Side-chain swaps in a minibinder against a phage Cro-like repressor

The target is the phage Cro-like repressor of Lactobacillus hokkaidonensis JCM.

Target sequence: MNVEITKKSINIRYIKQLREKNHLSQTQVSKLIGLTSPDKYNRRENGDFNFQATELQALSQLFNVKMENFFF

Starting binder sequence: SEELEQMRQQLRNMARFIRNYTAQAAALRARGGPADEEEAANIRELANILIGTFRRLYRRYRRRGGDDLDDLEEEVLELARQ

All structures and binding outcomes here are computed predictions, and none comes from an assay.

The first design, I49→Y, is far less likely to bind than the start, by the model. On the binder's second helix, I49 rests against target Q28 and L32. With tyrosine the binder cannot be placed reliably, perhaps because the ring is too large for that spot. The start remains the current lead.

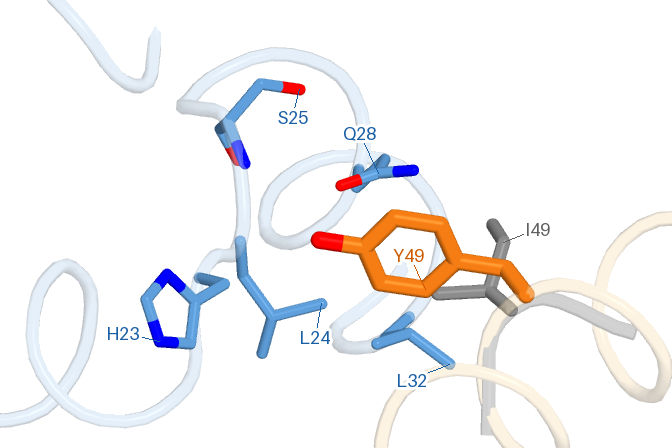
I49→Y laid onto the earlier pose, with the old side chain gray, the new one orange, and target H23, L24, S25, Q28 and L32 blue. In every panel, a dashed line is a polar contact in that particular model; a bond that most other predictions lack is treated as absent in the text.

Q10→I, on the first helix, is expected to reduce affinity sharply. The glutamine hydrogen-bonds to target N22 and touches target N64. Isoleucine has no polar side-chain group to offer, which may be why the variant finds no dependable pose.

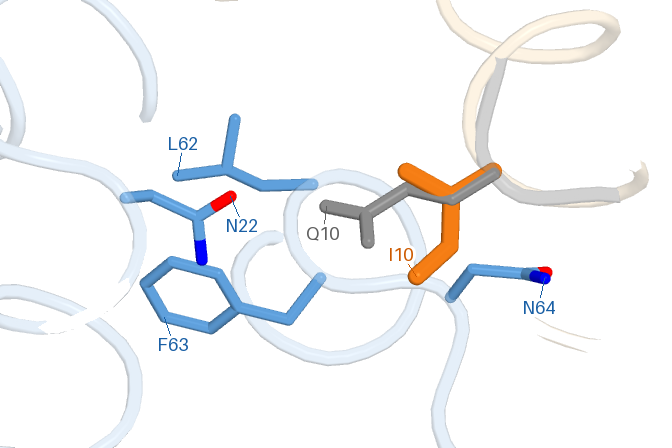
Q10→I laid onto the earlier pose, beside target N22, L62, F63 and N64.

With I49→Q, the model finds binding much less likely. A polar amide replaces the hydrocarbon that lay against target Q28 and L32, and the binder's placement becomes uncertain. The target leucine probably needs a nonpolar partner.

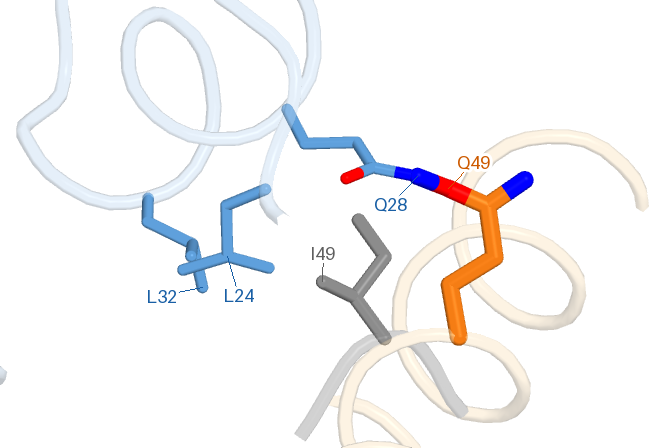
I49→Q with target L24, Q28 and L32.

A large loss of affinity is expected from Q10→A. Alanine still touches target N22 but cannot keep the hydrogen bond, and the pose shifts. Binder R16 gains a bond to the target Q61 backbone, while binder F17 and I49 reach target L62 and K31, respectively. These gains apparently do not offset the missing bond and the lost packing of binder E45, I49 and T53 against target K31, L32 and N22, in that order.

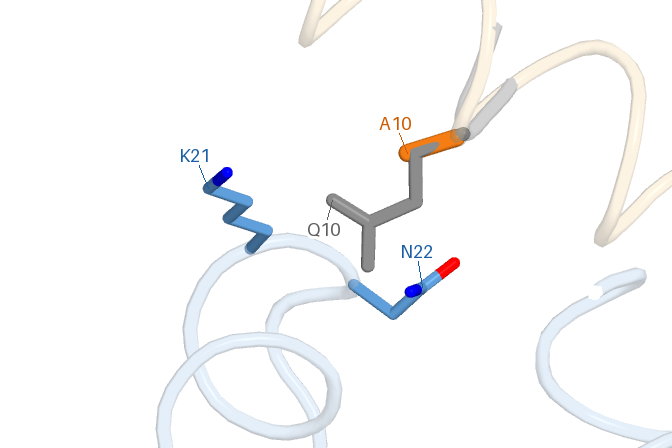
Q10→A near target K21 and N22, with the old binder laid onto the new pose.

The design F17→Q + I43→V is less likely to bind, by the model. On the first helix, the phenylalanine ring lies against target Q61, whereas glutamine only grazes target Q61 and L62. Binder position 43, on the second helix, has no lasting target contact with either residue. Binder R60 also comes near the like-charged target K21. Weaker packing and repulsion could both matter, but the two swaps cannot be judged separately.

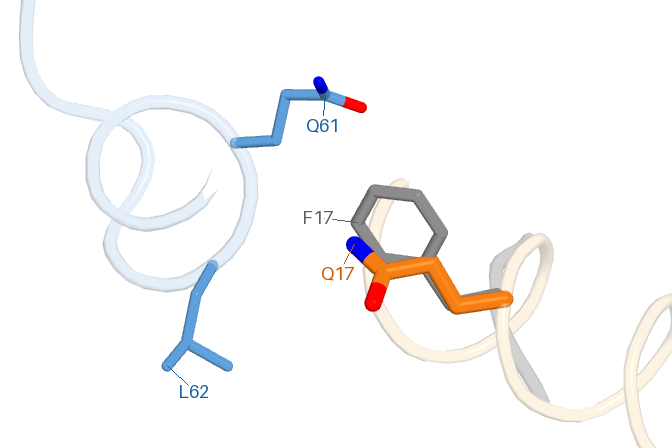
F17→Q with target Q61 and L62.

R56→E is expected to reduce affinity greatly. The arginine, on the second helix, sits against target H23, and reversing its charge leaves no trustworthy model of the complex. This spot may prefer a long, positive side chain.

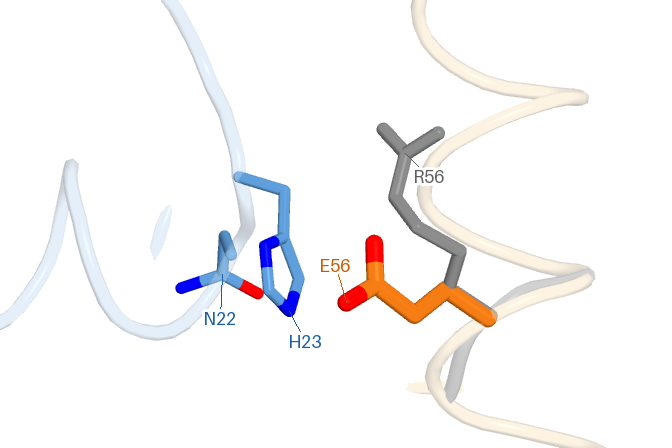
R56→E laid onto the earlier pose, beside target N22 and H23.

By the model, F17→K makes binding less likely. The binder adopts a different pose in which the lysine merely brushes target L32, in place of the ring's contact with target Q61. A charged tip seems a poor substitute for a nonpolar surface here.

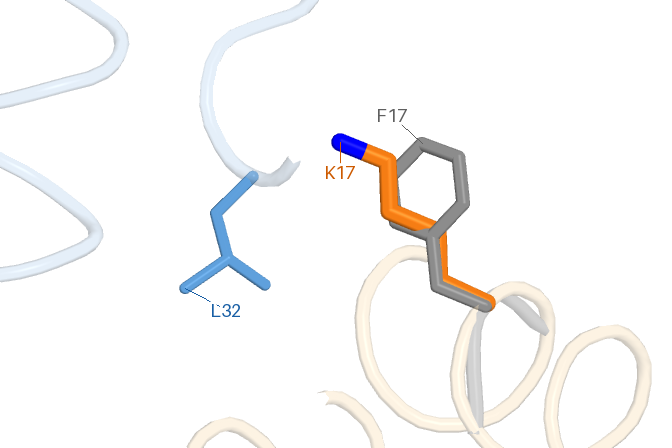
F17→K near target L32, with the old binder laid onto the new pose.

For M14→S, on the first helix, the expected drop in affinity is steep. Methionine only skims target N22, yet the serine variant has no reliable pose. So faint a contact does not explain the loss, though serine may also weaken the helix or its packing.

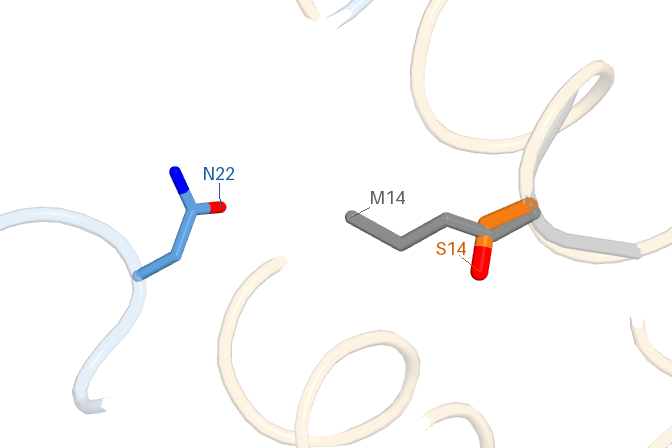
M14→S laid onto the earlier pose, beside target N22.

Q10→R leaves the binder far less likely to bind, by the model. Arginine can donate hydrogen bonds, but it is longer than glutamine and charged, and no convincing complex emerges. Polarity alone seems insufficient to replace the amide next to target N22 and N64.

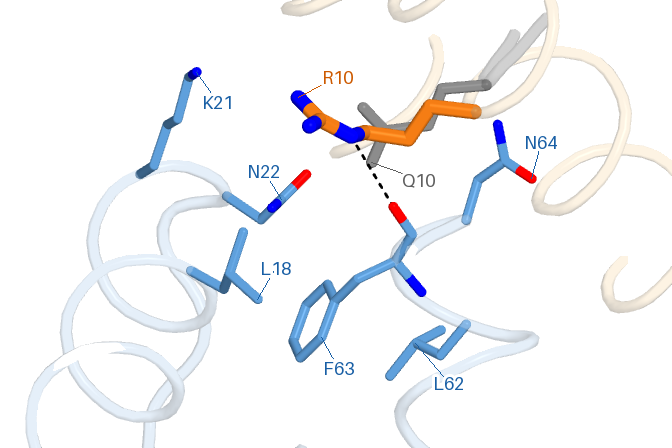
Q10→R with target L18, K21, N22, L62, F63 and N64.

The swap L46→F is expected to cut affinity severely. This second-helix leucine fits against target K31 and L32. Phenylalanine is also hydrophobic, yet the pose becomes uncertain, suggesting that its broad, rigid ring is the obstacle.

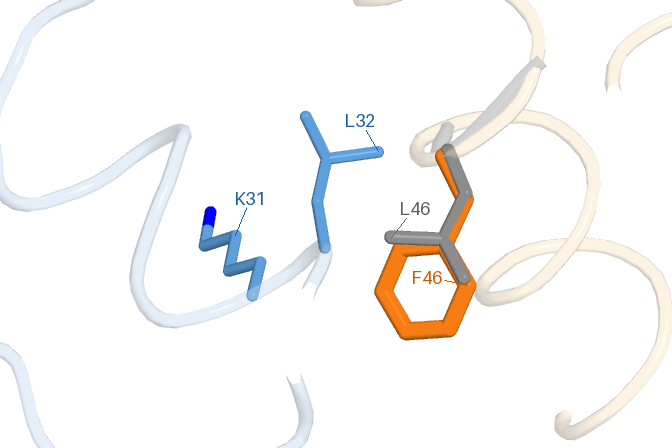
L46→F laid onto the earlier pose, beside target K31 and L32.

The design F17→M + F54→Y is more likely to bind, by the model, and becomes the current lead. Methionine settles against target L62, where the ring had met target Q61. Binder Q10, M14 and I49 gain packing with target F63, N22 and K31, respectively. Position 54, on the binder's second helix, makes no sustained target contact before or after. A flexible nonpolar chain at 17 may let the helices seat more closely, but an indirect effect of the tyrosine cannot be excluded. Both swaps carry forward.

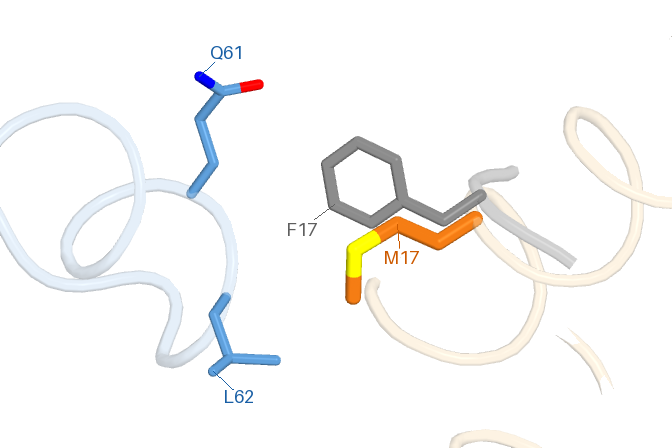
F17→M with target Q61 and L62.

Adding R56→K is expected to enhance affinity, so it joins the current lead. Lysine keeps the positive charge and the contact with target H23. Nearby, binder T53 trades its packing against target N22 for a hydrogen bond to that residue's backbone. The slimmer lysine may allow a better local fit.

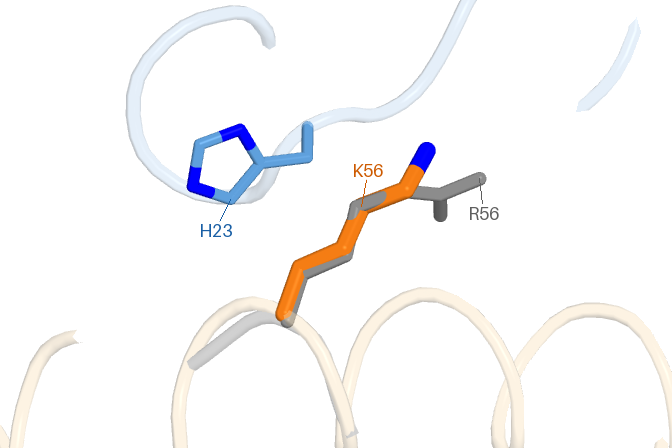
R56→K with target H23.

Q10→I, now made in the current lead, again makes binding far less likely in the model. Here the glutamine hydrogen-bonds to target N22 and the target L62 backbone, and leans on target F63. An isoleucine side chain can form neither bond, a plausible reason why the binder has no settled placement.

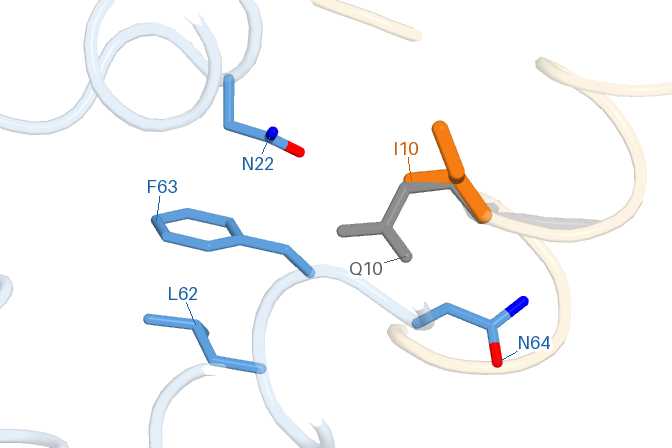
Q10→I laid onto the earlier pose, with target N22, L62, F63 and N64.

With M14→W, affinity is expected to rise, and this design takes over as the current lead. Tryptophan keeps methionine's contact with target N22 and adds a hydrogen bond to the target L62 backbone, which its ring NH makes possible. Binder Q10 gives up its bonds to those two residues and bonds to the target F63 backbone instead. Binder M17 gains contact with target Q61, while binder N13 loses touch with target N64. The benefit may come from combining bulk and a hydrogen-bond donor in one side chain.

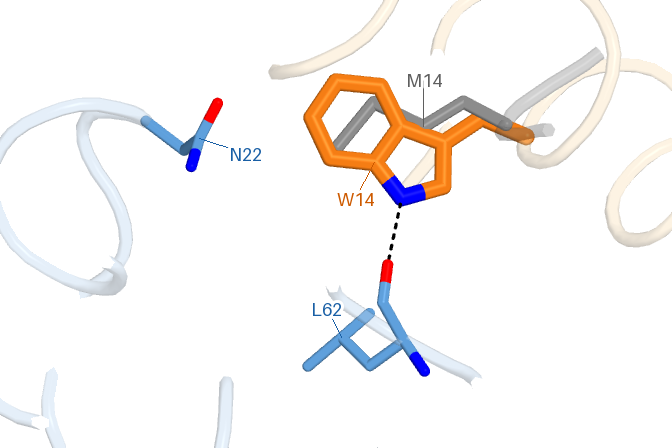
M14→W with target N22 and L62.

By the model, I49→V is much less likely to bind than the current lead. Isoleucine now spans target Q28, K31 and L32. Valine, one carbon smaller, retains Q28 and L32 but misses K31. Such a large penalty suggests that the site needs isoleucine's reach as well as its hydrophobicity.

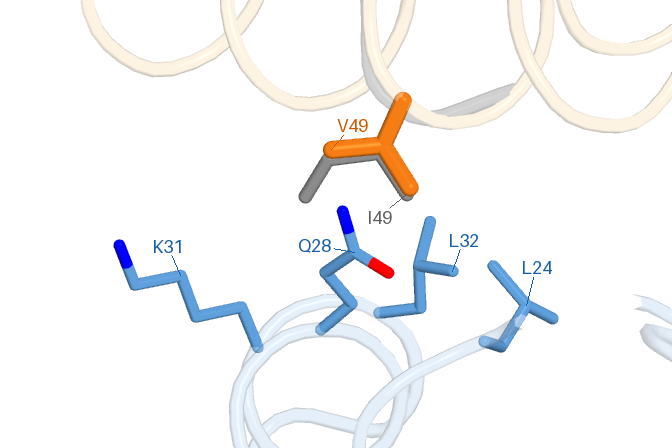
I49→V with target L24, Q28, K31 and L32.

T53→N, on the second helix, is expected to reduce affinity heavily. Asparagine stays against target L24 but loses threonine's hydrogen bond to the target N22 backbone. On the first helix, Q10 loses its packing with target F63 and N13 regains contact with target N64. The larger amide may fit poorly and nudge the binder.

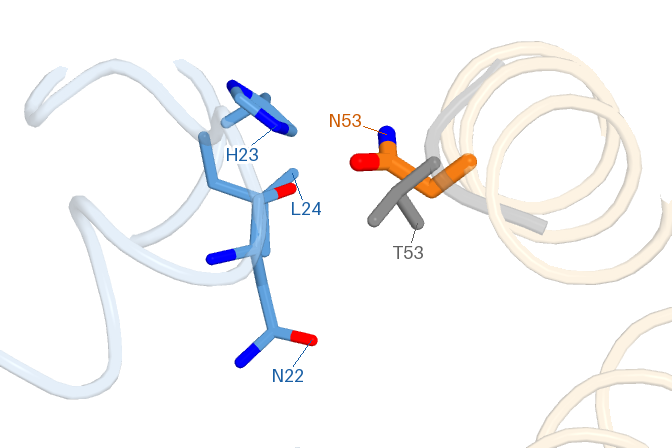
T53→N with target N22, H23 and L24.

Binding becomes far less likely with I49→S, according to the model. Serine touches target Q28 and hydrogen-bonds to it, but loses isoleucine's contacts with target K31 and L32. Binder E45 also stops packing against target K31. The new bond apparently cannot repay the lost nonpolar contact.

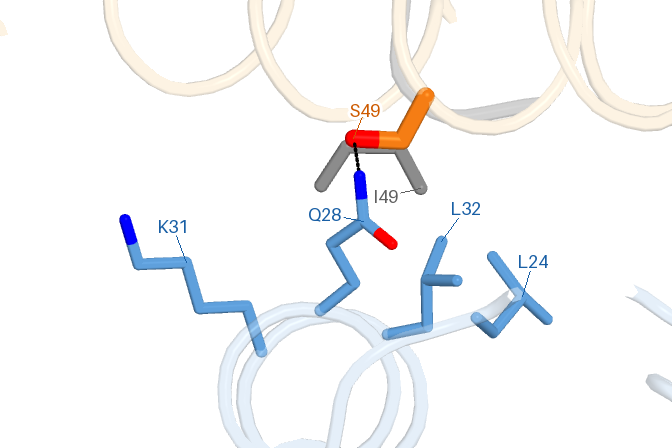
I49→S with target L24, Q28, K31 and L32.

Repeating I49→Q in the current lead brings a large expected fall in affinity. As in the starting binder, no pose can be trusted. This fits the view that the surface formed by target Q28, K31 and L32 favors a compact hydrocarbon over a flexible amide.

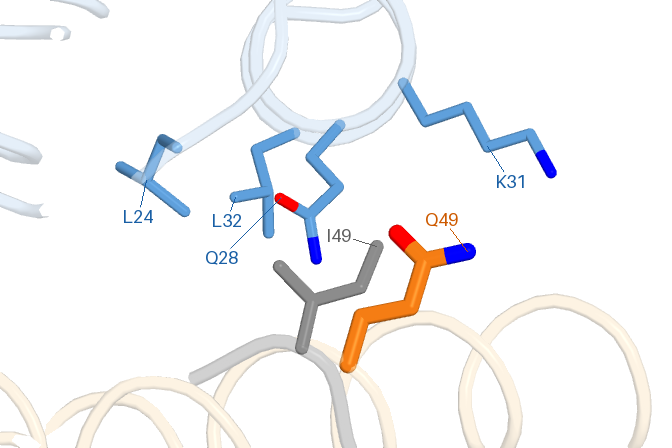
I49→Q with target L24, Q28, K31 and L32.

T53→A is about as likely to bind as the current lead, by the model, and threonine is kept. Alanine loses the bond to the target N22 backbone and makes only glancing contact with target N22 and L24. That bond therefore seems dispensable, and asparagine's penalty more probably reflects its size or shape.

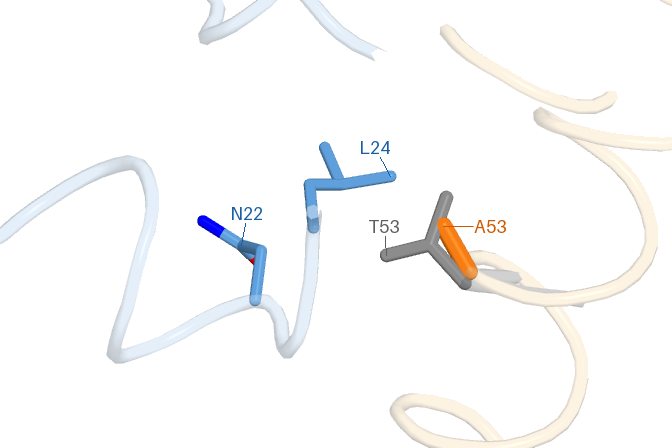
T53→A with target N22 and L24.

The best design overall carries M14→W + F17→M + F54→Y + R56→K and is far more likely to bind than the start, by the model. Its interface is predicted with confidence.

Final binder sequence: SEELEQMRQQLRNWARMIRNYTAQAAALRARGGPADEEEAANIRELANILIGTYRKLYRRYRRRGGDDLDDLEEEVLELARQ

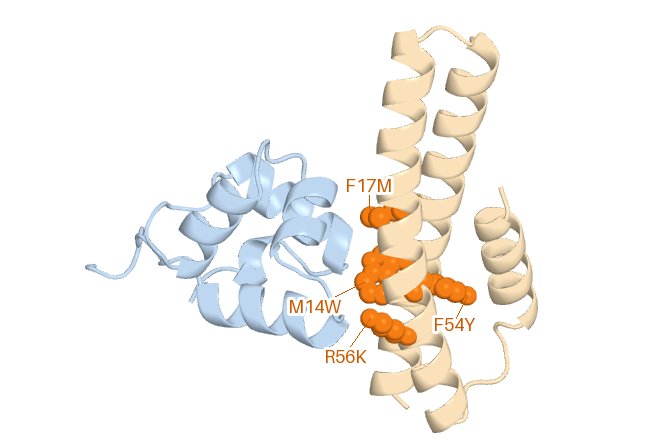
The final complex, with the target pale blue, the binder pale orange, and side chains that differ from the start as orange spheres.

Against this target, the predictions favor a first helix that hydrogen-bonds to the target backbone: binder Q10 to target F63, binder N13 to target Q61, and binder W14 to target L62. Glutamine outranks every replacement tried at 10, and at 14 tryptophan ranks above methionine, with serine far behind. Position 17 appears to suit a nonpolar side chain, although methionine's advantage is seen only together with binder Y54.

On the second helix, the predictions favor closely fitted aliphatic side chains around target L32, with leucine at 46 and isoleucine at 49. Binder L50 adds to that patch and binder E45 forms a salt bridge with target K31, though these, like binder N13, are never varied. Position 53 accepts a small residue, threonine or alanine, and position 56 prefers a positive one against target H23, with lysine ahead of arginine. The predictions argue against aromatic rings at 46 or 49, smaller or polar residues at 49, lysine and probably glutamine at 17, asparagine at 53, and glutamate at 56.